The target is NAD(+) diphosphatase from Microbacterium.

Target sequence: MPPPKRPGSDCATSEDGSATSRQSSLIEALALAGWLRDAPFCPSCGGGTELRQAGWSRRCLACGREHFPRTDPAVIVAVESRDGERLLLGANANWGGRMYSCFAGFTEAGESLEATVHREIEEEAGVRLHALRYVASQPWPFPRSLMLGFRAVVDDEAAARPDGQEIIDVRWFTRAEIGSSLDGEGPVGLPGRASIARALIMDWYEERA

Starting minibinder sequence: HLSQAELRAIASLAIRFLTGLAKDMRMPDLVRQLDGFQARLDTDMSVGELNRIIDELIAFALKEIPR

The predicted pose of the binder on its target:
Amino acid sequence: MPPPKRPGSDCATSEDGSATSRQSSLIEALALAGWLRDAPFCPSCGGGTELRQAGWSRRCLACGREHFPRTDPAVIVAVESRDGERLLLGANANWGGRMYSCFAGFTEAGESLEATVHREIEEEAGVRLHALRYVASQPWPFPRSLMLGFRAVVDDEAAARPDGQEIIDVRWFTRAEIGSSLDGEGPVGLPGRASIARALIMDWYEERA
Amino acid sequence: HLSQAELRAIASLAIRFLTGLAKDMRMPDLVRQLDGFQARLDTDMSVGELNRIIDELIAFALKEIPR
């Protein structure tokens, strides 16, 4: 019987100085400040705005409409082999080919999260998926993403391939290979402990079949 | 339009947050790059320069820090 989980939420309601609590406060401040920097004018009429609700809204001085910070949904997906024994990860062109992570992409206007998952993973990794399952979410204020984490099962492992633009390599990893990389002994880097990509990898890694 | 002081605060918060992530990842080269951003921020910078350093910090986060 595992011990009970920690007693509280690790969201921004804590003042105990935990890394999660400090990260939530910084993320909130960055998201709000980023919105204030990027959208100083009324998106409806172009007029100037005044801050309201301690910076959580703005009111147009010309047309009177009230505006709120925006958040852009994006999916991030841990892609599993059919037998659940391997995880498909991709190397992004921006990471020099040594870092592997889960596949991610923004939800388009009018698109569901499920449709986003299917579209983005087929585009980036060439595979079709089933058995989508939501795992967790994380704000990412660079510039204003809400990352929505999923696990899914591939239809055909052999179809996996990089898109050749954003994703320069895709690779199937066993738990032994992931475990070695978590210990710092493997040849590839994985996302940091604070990332949703790490949380997805660990959710799969720690699961017992 | 954000003031010079407000833009400076945004850049400072971004550097602090990203430095924490880079240390969590045990990537000292990234920490050194972020120290370079802080050194630039500590100089006398125009509003335009402050907006550019903020844009560079966002690009750095997207490029160097896996989500």

All structures and binding outcomes here are computed predictions, not measurements.

Trial 1 makes the binder mutations L7Q in helix 1 and D55Y in helix 3. The starting design, for now the running best, has no reliable pose on the target, so neither old residue has assignable contacts. Computed scoring places the pair below the running best. The variant also lacks a reliable pose, leaving the loss unexplained.

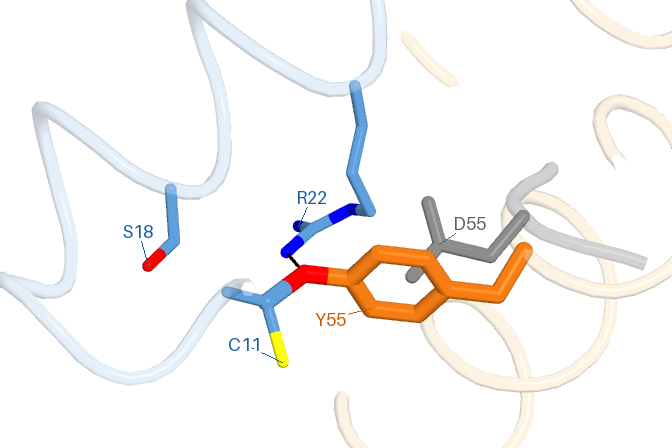
D55Y near target Cys11, Ser18 and Arg22, with the old binder laid onto the new pose, the old side chain gray, the new one orange and target residues blue. Each close-up shows one of several predicted models, with close polar atoms joined by dashes; the text goes by what most predictions agree on, which may be fewer bonds.

Trial 2 makes A61L, enlarging a helix 3 alanine whose target partners are unknown. The A61L variant is predicted to bind less strongly. Its placement is uncertain, so crowding by the larger side chain is only a possibility.

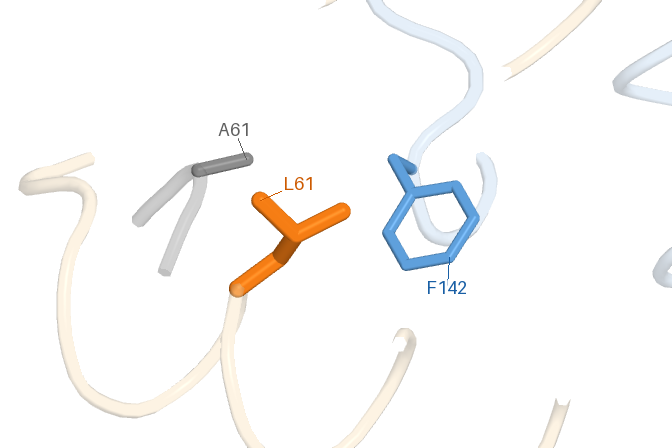
A61L beside target Phe142.

Trial 3 combines L13F in helix 1 with P66A in the C-terminal loop, neither site having established contacts. In the model, the pair seems unfavorable to binding. No dependable pose emerges, and the added aromatic bulk cannot be separated from the loss of proline's rigidity.

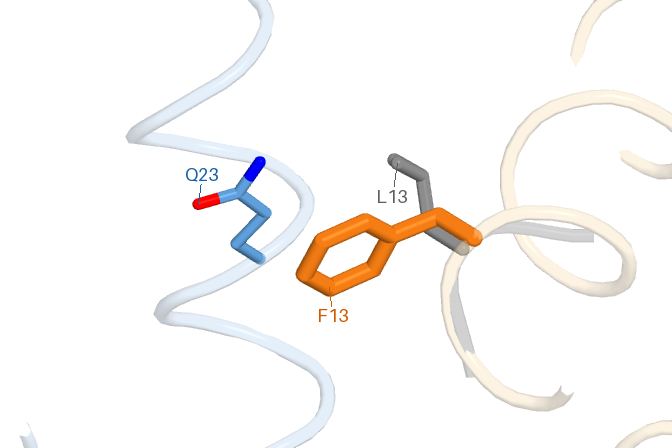
L13F near target Gln23, with the old binder laid onto the new pose.

Trial 4 makes L21I in helix 1 and R67K at the C-terminus, again without known partners for the old residues. Predicted binding remains comparable, and the starting design stays. The pose is still unresolved. Both mutations preserve side-chain character, hydrophobic at 21 and positive at 67, which may be why little changes.

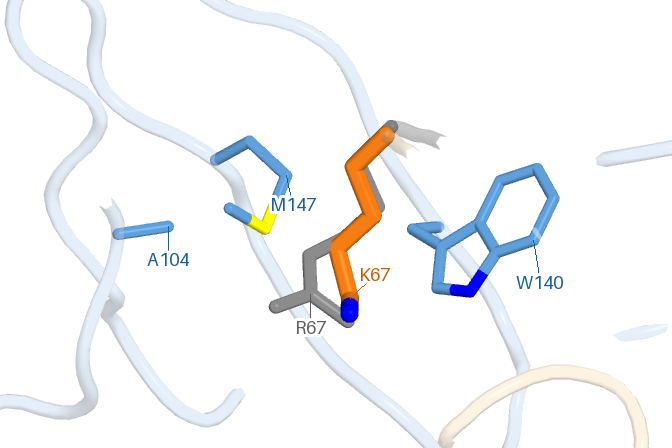
R67K with target Ala104, Trp140 and Met147.

Trial 5 pairs D24Q, which removes a negative charge from helix 1, with A61L. Neither Asp24 nor Ala61 of the binder can be placed against the target. The predicted outcome, compared with the running best, is a loss. There are no trustworthy contacts to explain it, and since A61L loses alone, D24Q need not be responsible.

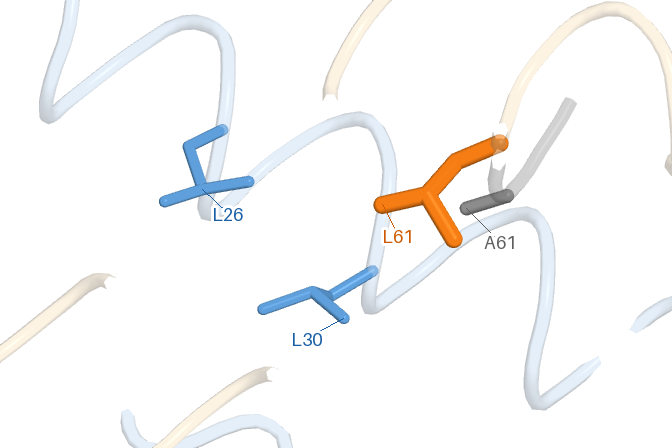
A61L near target Leu26 and Leu30, with the old binder laid onto the new pose.

Trial 6 makes L13A and P66A, trimming a helix 1 leucine and a loop proline whose contacts are undetermined. Scoring of the modelled variant puts it below the running best. It has no settled pose either. P66A also occurs in the loss of trial 3, but position 13 changes both times, so neither site can be singled out.

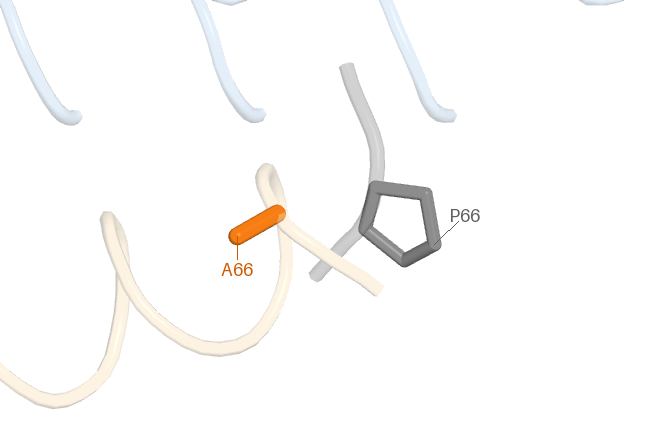
P66A, with the old binder laid onto the new pose and no target residue close enough to draw.

Trial 7 makes L2I in the N-terminal loop and D24E in helix 1, where the old residues have no defined partners. The variant is expected to bind about as strongly and is not kept. Its position on the target remains uncertain, and the result plausibly reflects how conservative both mutations are.

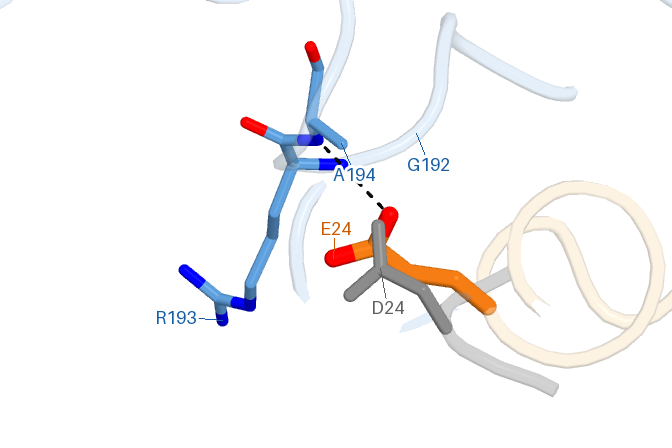
D24E with target Gly192, Arg193 and Ala194.

Trial 8 puts aromatic side chains on helix 3 through I54W and D55Y, replacing residues with no assignable contacts. Placed in the running best, the pair seems inconsequential for predicted binding and is not carried forward. The extra aromatic surface yields no reliable pose.

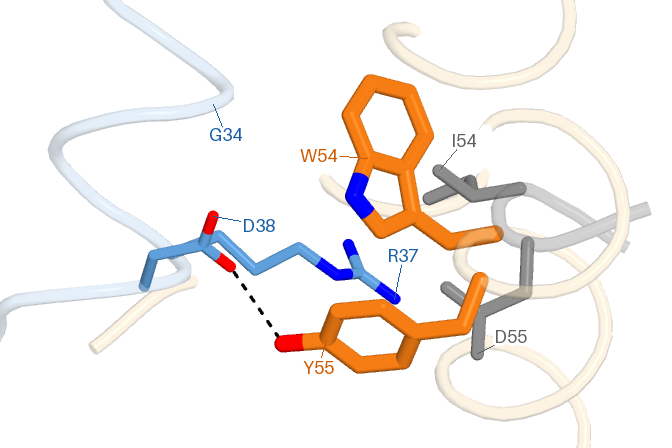
I54W and D55Y with target Gly34, Arg37 and Asp38.

Trial 9 makes I10E, putting a charge in place of a helix 1 isoleucine whose partners are unresolved. Modelled binding deteriorates. Glutamate may be poorly suited to a hydrophobic face of the helix, but there is no dependable pose to confirm this.

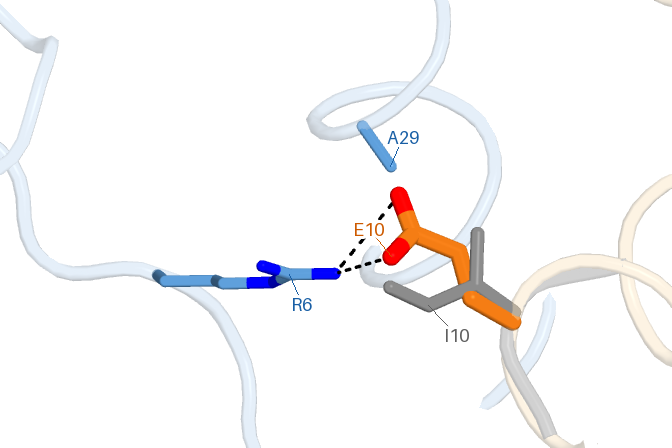
I10E near target Arg6 and Ala29, with the old binder laid onto the new pose.

Trial 10 makes L13R and L18F, replacing helix 1 leucines that have no established contacts. Against the running best, the computed outcome is a loss. The variant cannot be placed with confidence, so the cost could lie with the new charge, the larger ring or both.

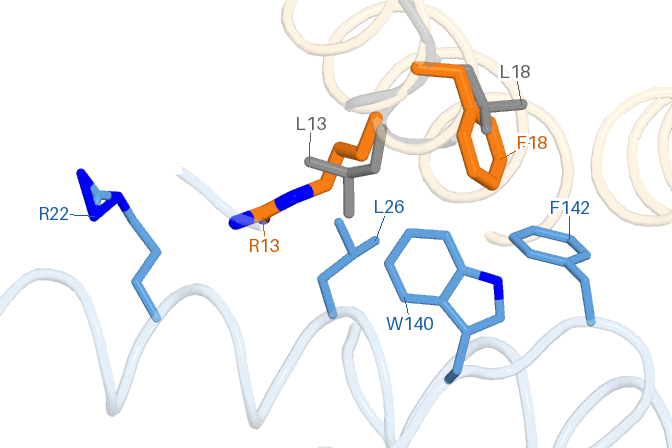
L13R and L18F near target Arg22, Leu26, Trp140 and Phe142, with the old binder laid onto the new pose.

Trial 11 makes R67P, replacing the binder's terminal arginine, whose partners are unknown. Computed scoring places R67P far above the running best, and it is carried forward. The binder now has a well-defined pose. Its Pro67 rests against target Trp140 and Met147, while its backbone hydrogen-bonds to target Ser195 and to the backbone of Ala197. A compact, nonpolar ring probably suits this hydrophobic site better than the long, charged arginine or lysine, and its rigidity may hold the chain end in place for hydrogen bonding.

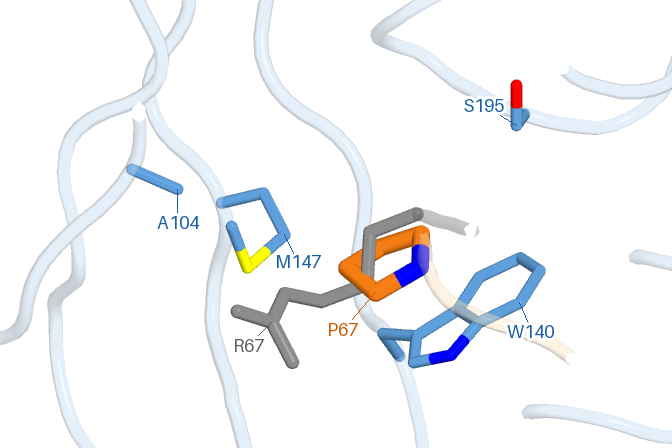
R67P with target Ala104, Trp140, Met147 and Ser195.

Trial 12 makes L13A and L18F in helix 1. In the running best, binder Leu13 lies against target Leu26 and Leu30, and binder Leu18 against target Phe142. The variant is predicted to bind far less strongly. The defined pose disappears, even with Pro67 present. Alanine may leave a gap beside the target leucines, and phenylalanine may crowd Phe142. Each mutation also appears in an earlier losing pair, but neither is tested alone.

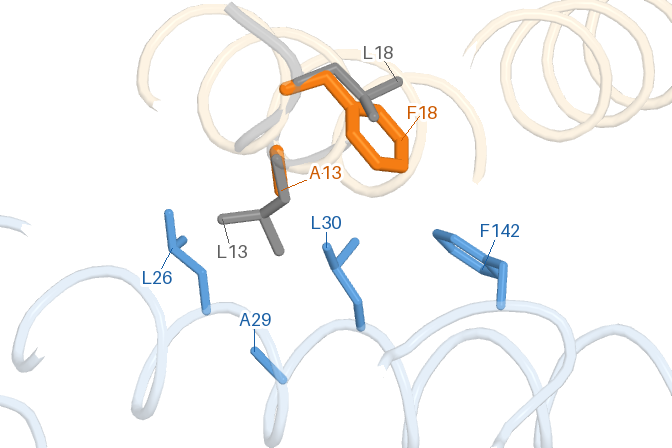
L13A and L18F with target Leu26, Ala29, Leu30 and Phe142.

Trial 13 makes I54M in helix 3, where the isoleucine leans on target Arg37. It seems that I54M is inconsequential for modelled binding, and Ile54 stays. Methionine meets the same arginine, while binder Phe17 loses its contact with target Trp140. Either hydrophobic side chain can presumably cover the nonpolar stretch of Arg37.

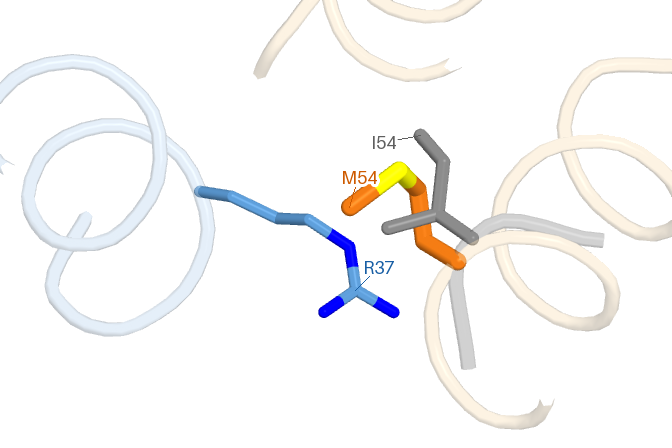
I54M beside target Arg37.

Trial 14 makes L21Q in helix 1 and L62V in helix 3. Binder Leu21 touches target Trp140, and binder Leu62 touches target Phe142. Predicted binding improves, and both mutations join the running best. Gln21 lies along target Gly192 and Ala194 and hydrogen-bonds to the Ala194 backbone, while Val62 contacts target Pro143 as well as Phe142.

Contacts shift elsewhere too. Binder Leu2 moves from target Arg37 to Ala33, binder Ile10 moves from target Ala33 to Ala29 and Leu30, and binder Leu13 leaves target Leu30. Glutamine's amide may satisfy a loop backbone group that leucine cannot, and the shorter valine may let helix 3 seat differently, but the gain belongs to the pair.

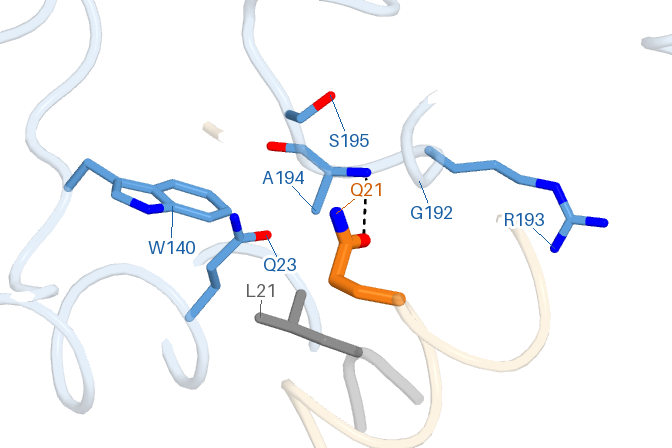
L21Q with target Gln23, Trp140, Gly192, Arg193, Ala194 and Ser195.

Trial 15 makes A14I in helix 1 and E64Y in helix 3. Binder Ala14 only grazes target Leu26 and Leu30, and binder Glu64 hardly reaches target Asn94 and Trp95. The predicted outcome is a gain, and this variant becomes the running best. Ile14 fits against target Leu30 and Phe142. Tyr64 rests on target Asn94, and its backbone hydrogen-bonds to target Trp95.

Meanwhile, binder Ile10 gives up target Ala29 and Leu30, and binder Asn51 stops packing against target Arg37, though it is still hydrogen-bonded there. Both new side chains probably fill space that was loosely occupied, although their separate contributions are unknown.

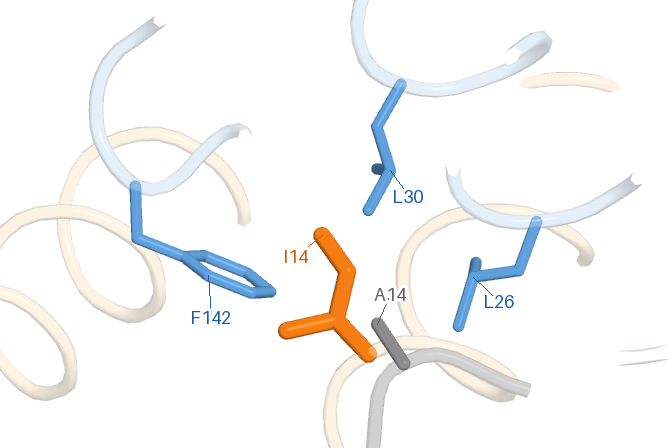
A14I with target Leu26, Leu30 and Phe142.

Trial 16 makes R16K and D24L in helix 1. Binder Arg16 sits near the like charge of target Arg22. Binder Asp24 contacts target Gly192 and Arg193, forming a salt bridge with the arginine and a hydrogen bond to its backbone. The pair appears unfavorable to computed binding and is dropped. Lys16 has no lasting target contact, and Leu24 keeps the packing but neither polar interaction. Losing those interactions is a plausible cause, though D24L is not tested apart from R16K.

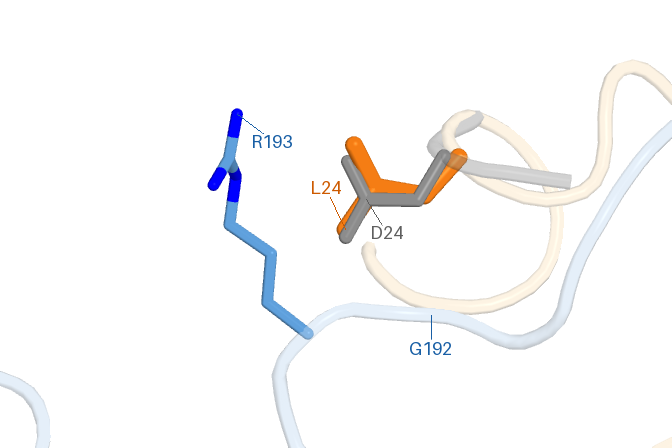
D24L with target Gly192 and Arg193.

Trial 17 makes N51E in helix 3, where the asparagine hydrogen-bonds to target Arg37 through both side chain and backbone. Expected binding remains comparable, and Asn51 stays. Glutamate only brushes Arg37, forming no salt bridge despite its opposite charge. This suggests that the asparagine's hydrogen bonds contribute little, perhaps because water can replace them.

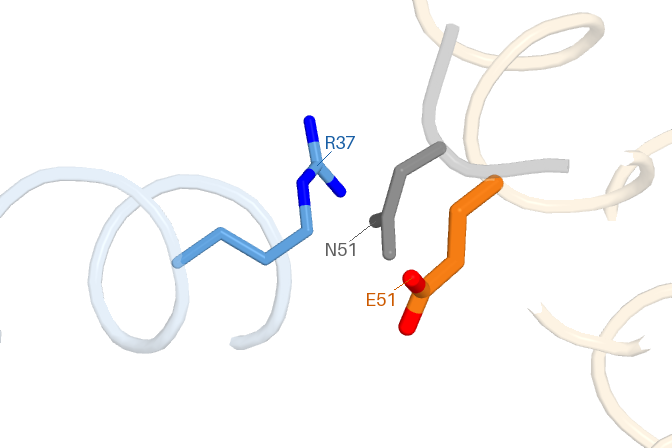
N51E beside target Arg37.

Trial 18 combines N51E with P67F. Binder Asn51 hydrogen-bonds to target Arg37, and the terminal Pro67 sits against target Trp140 and Met147 with a backbone hydrogen bond to Ala197. The modelled outcome is a loss, so the running best is unchanged. Glu51 makes no consistent contact. Phe67 retains the proline's partners, reaches target Ile76 and Ala104, and adds a backbone hydrogen bond with target Ile196. Binder Pro66 gains target Pro191, while binder Val62 loses target Pro143.

Since N51E alone changes little, P67F is the likelier cause. Its added contacts do not explain the loss. The bulkier ring may displace the end of helix 3, or the terminus may benefit from proline's stiffness.

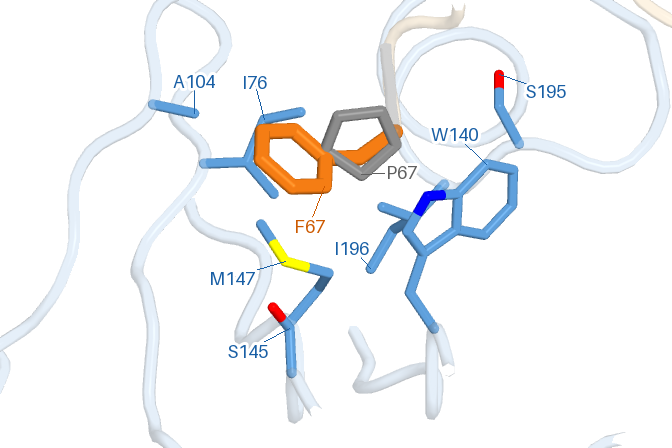
P67F with target Ile76, Ala104, Trp140, Ser145, Met147, Ser195 and Ile196.

The best design overall comes from trial 15 and carries A14I, L21Q, L62V, E64Y and R67P. It is predicted to bind far better than the start, with a confidently modelled interface.

Final sequence: HLSQAELRAIASLIIRFLTGQAKDMRMPDLVRQLDGFQARLDTDMSVGELNRIIDELIAFAVKYIPP

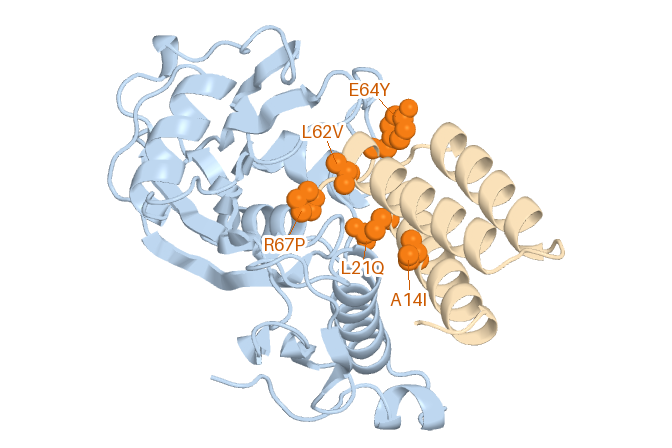
The whole final complex, with the target pale blue, the binder pale orange and the side chains that differ from the start as orange spheres.

The predictions favor, above all, a compact, rigid, nonpolar residue at binder position 67, against target Trp140 and Met147. Proline serves better than arginine, lysine or, apparently, phenylalanine. They also favor a hydrophobic surface around target Phe142, supplied by binder Ile14, Phe17, Leu18, Ile58, Ala61 and Val62, with binder Leu13 and Ile14 covering target Leu26 and Leu30, respectively.

At the target loop from Gly192 to Ala194, the preferred design uses polar side chains: Gln21 to bond to the backbone and Asp24 to pair with target Arg193. Binder Tyr64 adds an aromatic contact at target Asn94. Support for positions 14, 21, 24, 62 and 64 comes from paired mutations, and the roles of Phe17 and Ile58 rest on the modelled structure alone. Binder positions 51 and 54, beside target Arg37, tolerate the replacements tried alone there.

The predictions argue against glutamate at 10, leucine at 61, changing Leu13 and Leu18 together and, more tentatively, making position 24 hydrophobic. They also caution against adding bulk at the C-terminus merely because it reaches more of the target.